The target is the cation transport ATPase from Maritimibacter.

Target sequence: MTMRAKSGLVAALFLLAGCGGQTAGPGAGTPVFGGQVVIAAPRGYCLDPTQRREGPSGAFLLFGTCPGIEGAGPNPVAPAVLTAAVAPGAGDLGPNQMAALADILRGPEGKATLSRSGSSDRVSVASFEQTDDLLVIRARDGDTIDLSEDYWRAVFPQSGALVTLTVSGTAATPLDPATGKSLLLAFTKAVRRASPKSRPAPPSETDTSTGDKGLRSLLNRLL

Starting minibinder: MLLEKVKDFLGDDANEKTIEVAKKAEEVSIRYTKDPEDREILFFLIFLLIVTQRNLKPYLENR

Structure prediction before any mutation:
Amino acid sequence: MTMRAKSGLVAALFLLAGCGGQTAGPGAGTPVFGGQVVIAAPRGYCLDPTQRREGPSGAFLLFGTCPGIEGAGPNPVAPAVLTAAVAPGAGDLGPNQMAALADILRGPEGKATLSRSGSSDRVSVASFEQTDDLLVIRARDGDTIDLSEDYWRAVFPQSGALVTLTVSGTAATPLDPATGKSLLLAFTKAVRRASPKSRPAPPSETDTSTGDKGLRSLLNRLL
Amino acid sequence: MLLEKVKDFLGDDANEKTIEVAKKAEEVSIRYTKDPEDREILFFLIFLLIVTQRNLKPYLENR
């Protein structure tokens, strides 16, 4: 019953520790897709605001290490570049559609979509893991552009949006496979925890204007 | 078709890279399904997959 005095001191210490952390903590995310998706990065990775692109129905975010982006903040588990991309149209993405996507990505045209160059010649899929609503891909791309050959990608629906996350190590410090996968899953978990799960569908209901205008805005902003 | 919608909405200011990526995403999505709703989902997903990788290249080259 006397928790108030001791809880007050503990709460003050937690608040001070939270204030000492910059923007990189869990729950401190970037709302996109009308707030129905909140992109939060794992500890040690900070949003690069110069690479943020956002429209009403989509977004692209890039995260570097907090020391690299902000000159300070929590240390990452490894040097890496993290990305998140969000688009409309995933309200009905179920296991059948996820299986169809997995089949496409195993084929040569799908492998080209995993390529940094747009060609399947230097791309391979090292692993595919699927649950009902999450696809996790380890891909290799010989077209490295200062990143490691290996990278990890997650694809999942969130609140009616299609979300895809990537984790890439650097050429100088490639991620070992266990670290790359663990970091991707942590990124996925951070997004799912930060995003509202039981909210109603977005206000853009059956009106085609959101689909058409959102697509045009998204395409122009992403490129 | 989705590509025609993209061309109509982007007009004369359409970025050639955007049109090229949208063409590729549409070609792949048409190949794998005839269902219009499934096709639209696949189109957006493939489009996002390509865009993510291509945005990384200029970012790293400009650092």

All structures and binding effects described here, however plausible, are computed predictions rather than measurements.

## Round 1: T52D

Problem: Binder T52, in helix 3, rests against target F60. What does T52D do?

Solution: It is predicted to impair binding, so the starting sequence remains the working design. No reliable pose emerges; a charge is probably costly beside this aromatic ring.

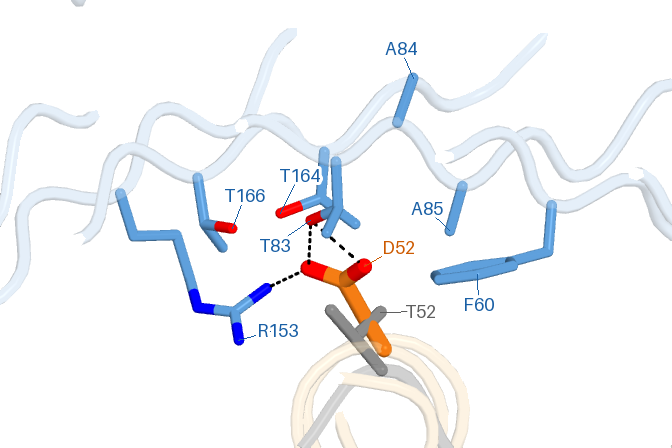
T52D near target F60, T83 and R153, with the old side chain gray, the new one orange and target residues blue. Each close-up shows one of several predicted models, with close polar atoms joined by dashes; only those that persist from model to model count as bonds in the text.

## Round 2: L49I+K57R

Problem: In helix 3, binder L49 touches target L105, T113 and R153, while binder K57 touches target I145. How does L49I+K57R fare?

Solution: Predicted binding is greatly improved, and this becomes the working design. I49 adds target L101 and V155, and R57 forms a salt bridge with target D143. Fuller hydrophobic packing, charge pairing or both may be responsible.

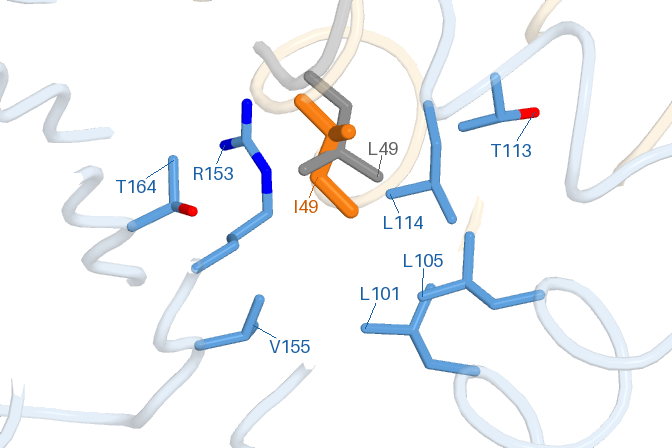
L49I among target L101, L105, T113, R153 and V155.

## Round 3: D13W

Problem: Binder D13 sits in a loop, without a steady target partner. What follows from D13W?

Solution: Predicted binding is essentially unchanged, and D13 stays. The tryptophan lies against target R53, but binder L10 loses that same partner, so gains and losses may cancel.

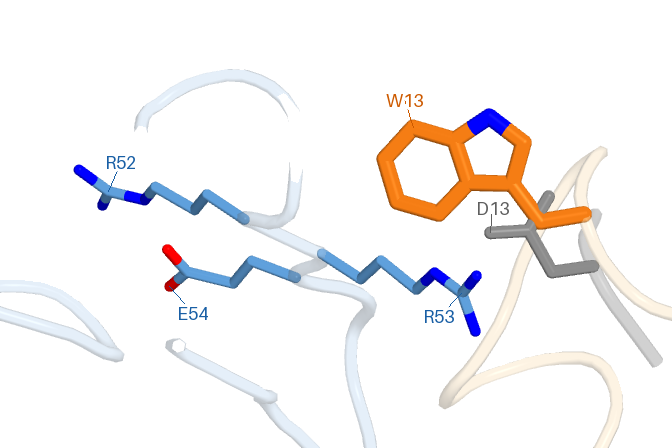
D13W beside target R52, R53 and E54.

## Round 4: I49W

Problem: Binder I49 nestles among target L101, L105, T113, R153 and V155. What happens with I49W?

Solution: The calculation strongly disfavors it, and I49 stays. The variant cannot be placed with confidence, probably because the indole ring is too bulky for this pocket.

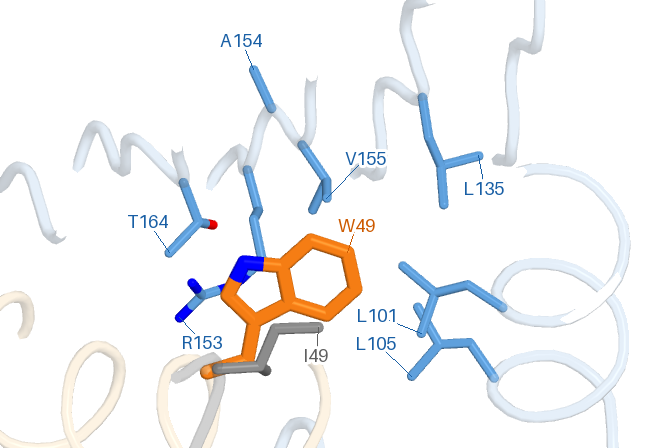
I49W laid onto the earlier design's pose, near target L101, L105, R153 and V155.

## Round 5: L42I+L56I

Problem: Along helix 3, binder L42 meets target A100, L101 and I104, and binder L56 meets target L147. How does L42I+L56I compare?

Solution: Predicted binding is reduced, so both leucines remain. I56 adds target T83, but I42 keeps only target I104, and binder I49 loses target L101. Thinner packing around that leucine may be the cause, though neither substitution is tested alone.

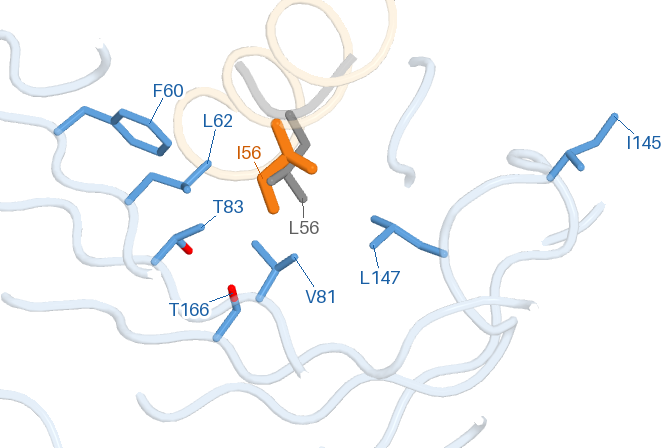
L56I near target T83, I145 and L147.

## Round 6: L60E

Problem: Binder L60, late in helix 3, lies against target I145 and L147. What is the effect of L60E?

Solution: It is predicted to improve binding and joins the working design. E60 only grazes target G68, but the binder shifts, bringing its F44 against target L162 and its L45 against target V155. The benefit may come from this repositioning.

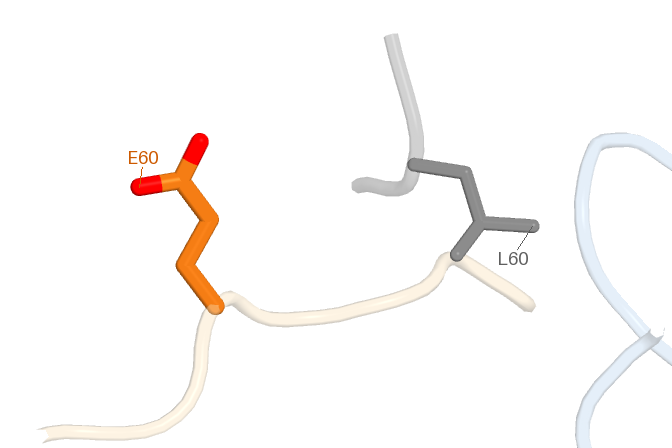
L60E, with the old binder laid onto the new pose.

## Round 7: Y32H+T52E

Problem: Binder Y32, in helix 2, contacts target A100 and I104 and hydrogen-bonds to target D103. Binder T52 touches target F60 and A85 and hydrogen-bonds to target R153. What does Y32H+T52E do?

Solution: The pair is strongly disfavored by the calculation and is dropped. In a shifted pose, H32 retains only target I104, while E52 makes a salt bridge with target R153 and hydrogen bonds to target T83 and the A84 backbone. These may not repay the cost of burying a carboxylate or losing the tyrosine's contacts.

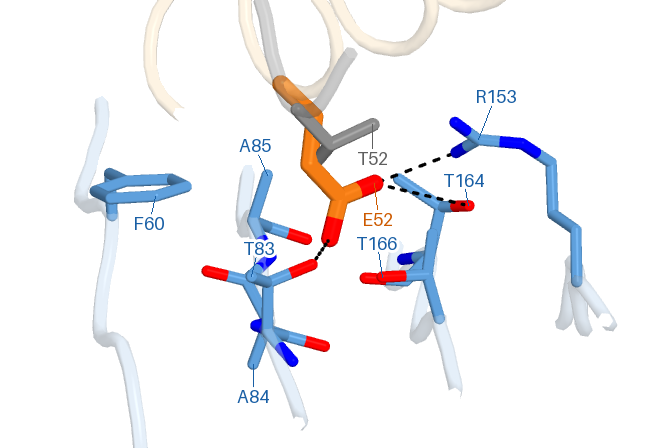
T52E among target F60, T83, A84 and R153.

## Round 8: D8E+F44T

Problem: Binder D8, in helix 1, touches target P56; binder F44, in helix 3, touches target A87 and L162. Where does D8E+F44T lead?

Solution: Predicted binding is improved, and both substitutions carry forward. The pose shifts: E8 has no steady partner, T44 keeps target L162, and binder I46 reaches target L101. A smaller residue at 44 may let the helix settle differently, but the two effects cannot be separated.

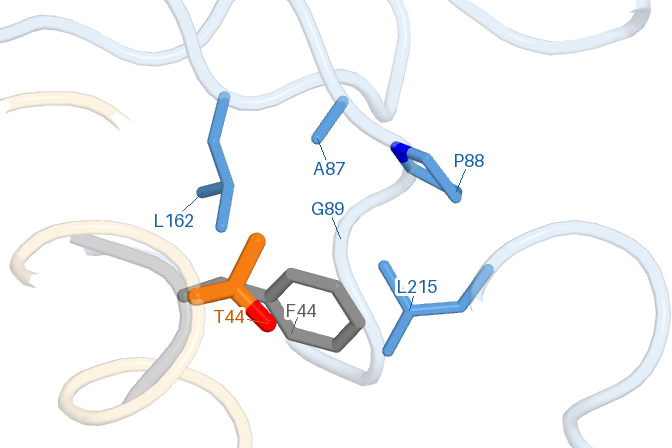
F44T near target A87, P88 and L162.

## Round 9: T18F

Problem: Binder T18, in helix 2, just brushes target L219, N220 and L223. How does T18F fare?

Solution: It is predicted to impair binding severely, so T18 stays. F18 finds no lasting contact, while binder L45 loses target V155 and binder I46 loses target L101 and T113. The large ring may disturb helix 3 indirectly.

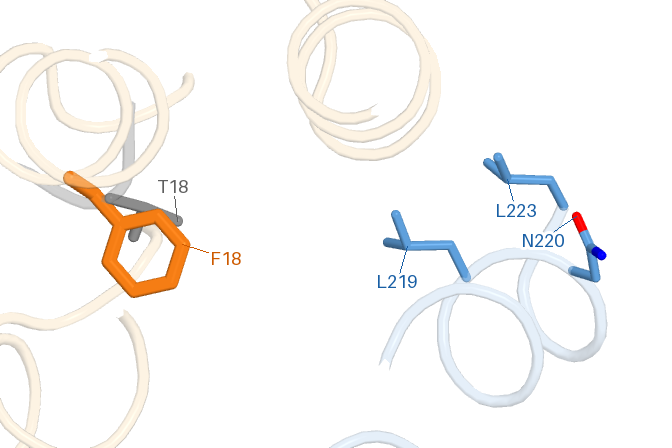
T18F beside target L219, N220 and L223.

## Round 10: T44F+I50R

Problem: In helix 3, binder T44 contacts target L162, and binder I50 contacts target T113. What comes of T44F+I50R?

Solution: Predicted binding is sharply reduced, and neither substitution is kept. F44 meets target A87, and R50 adds hydrogen bonds to the backbone of target S115 and R116. However, the pose shifts and binder L45 and I46 lose hydrophobic contacts, which may outweigh those bonds. Either substitution could be responsible.

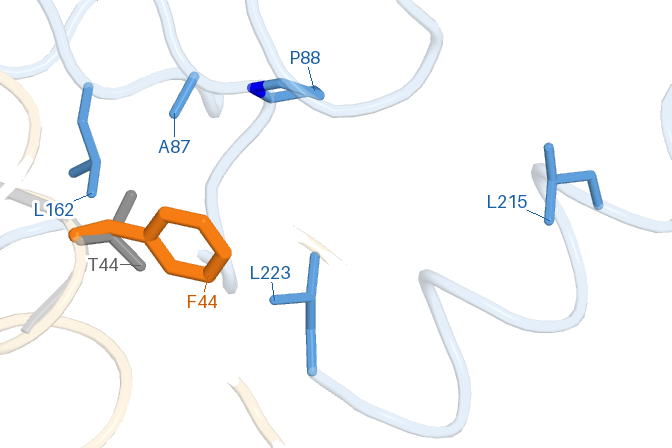
T44F near target A87, P88 and L162.

## Round 11: L48G+R57G

Problem: Binder L48, in helix 3, covers target strand residues A85, V86 and A87. Binder R57 now only skims target Q51, L62, V81 and L147. What does L48G+R57G do?

Solution: The calculation heavily disfavors it, and the working design stands. No dependable pose is found. Glycine removes side-chain packing and tends to destabilize helices, and both effects may matter here.

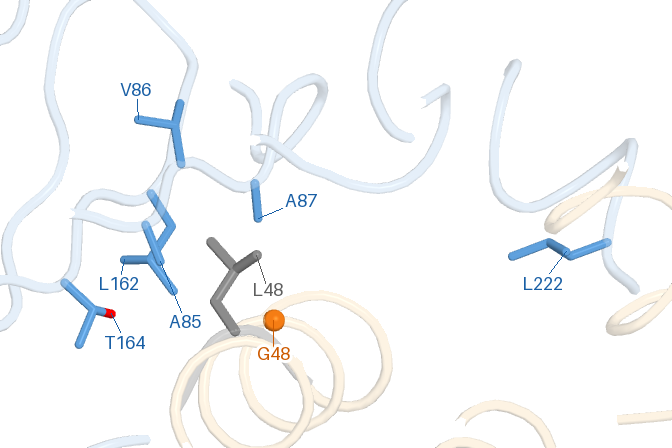
L48G beside target A85, V86, A87 and L162.

## Round 12: F43Y+Y59H

Problem: In helix 3, binder F43 touches target L219. Binder Y59 lies against target G64, G68 and I69, hydrogen-bonding to the backbone of the latter two. How does F43Y+Y59H compare?

Solution: Predicted binding is about the same, and the pair is not adopted. Y43 has no steady partner, and H59 rests on target L62, suggesting that the former contacts contribute little or are replaceable.

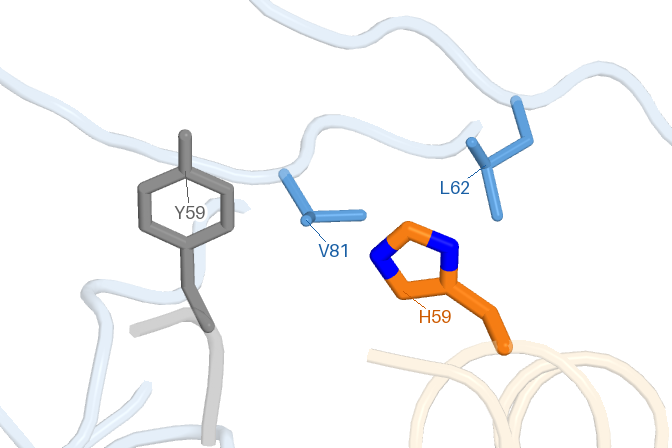
Y59H near target L62 and V81, with the old binder laid onto the new pose.

## Round 13: P58L

Problem: Binder P58, in helix 3, touches target D146. What follows from P58L?

Solution: It is favored by the calculation and enters the working design. L58 scarcely reaches target R53, but binder N55 gains a hydrogen bond to that arginine, and binder Q53 and L56 gain target R116 and T83, respectively. Replacing proline restores a backbone NH, which may regularize the helix and position these neighbors better.

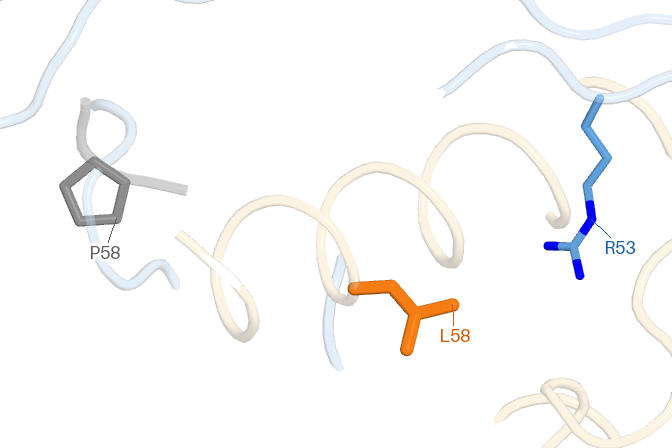
P58L near target R53, with the old binder laid onto the new pose.

## Round 14: N55D+R57V

Problem: Binder N55 touches target F60 and hydrogen-bonds to target R53. Binder R57 contacts target R116 and I145 and hydrogen-bonds to the target's D143 backbone. What happens with N55D+R57V?

Solution: The calculation finds little difference, so the working design stands. D55 forms a salt bridge with target R53, while V57 keeps only target R116. The gain may offset the loss.

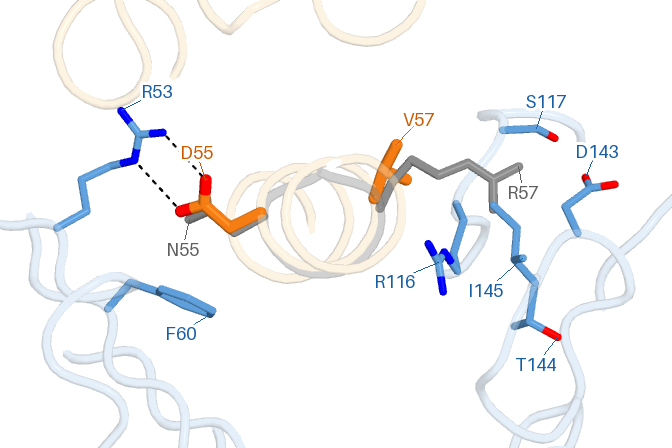
N55D+R57V near target R53, F60, R116, D143 and I145.

## Round 15: I49L

Problem: Binder I49 now contacts target L101, L105, T113, L114 and R153. What is the effect of I49L?

Solution: It is predicted to impair binding, so I49 stays. Leucine retains only target L105 and R153. Because the two side chains are isomers, the preference probably reflects shape, and it suggests that isoleucine contributes to the gain in round 2.

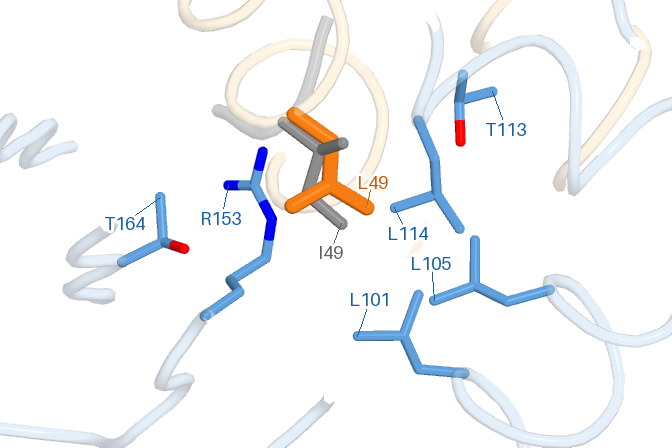
I49L among target L101, L105, T113, L114 and R153.

## What the predictions favor

The best design overall carries D8E+F44T+L49I+K57R+P58L+L60E. Its modelled interface is confident, and its predicted binding is far better than the start's.

Final sequence: MLLEKVKEFLGDDANEKTIEVAKKAEEVSIRYTKDPEDREILFTLIFLIIVTQRNLRLYEENR

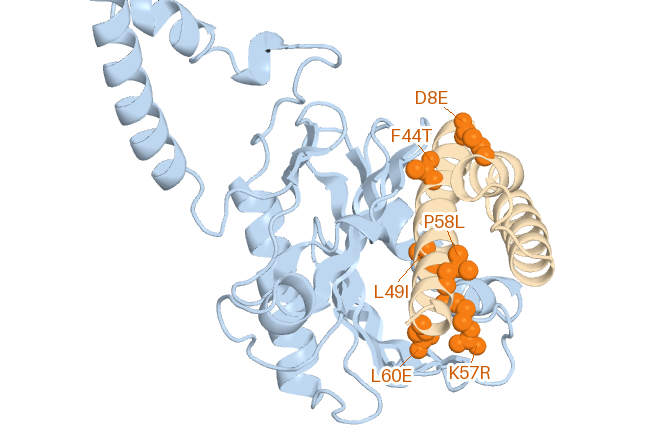
The final complex, with the target pale blue, the binder pale orange and side chains that differ from the start as orange spheres.

Binder helix 3 carries most of the modelled interface. The predictions favor isoleucine at 49, in the pocket lined by target L101, L105 and T113, supported by binder leucines at 42, 45 and 48. Small, neutral threonine suits position 52, against target F60. Binder Y32, L42, T44 and L48 also appear useful, though each is varied only in a pair, and L45 is untested.

Toward the end of helix 3, binder Q53, N55 and R57 supply hydrogen bonds, although 55 and 57 tolerate joint replacement. The calculation prefers leucine to proline at 58 and glutamate to leucine at 60; in the final model, that glutamate hydrogen-bonds to the backbone of target I145, D146 and L147.

The predictions argue against tryptophan or leucine at binder position 49, an acidic residue at 52 and phenylalanine at 18. Paired substitutions also caution against glycines in helix 3 and arginine at 50. Overall, they favor preserving close hydrophobic packing over adding polar bonds at its expense.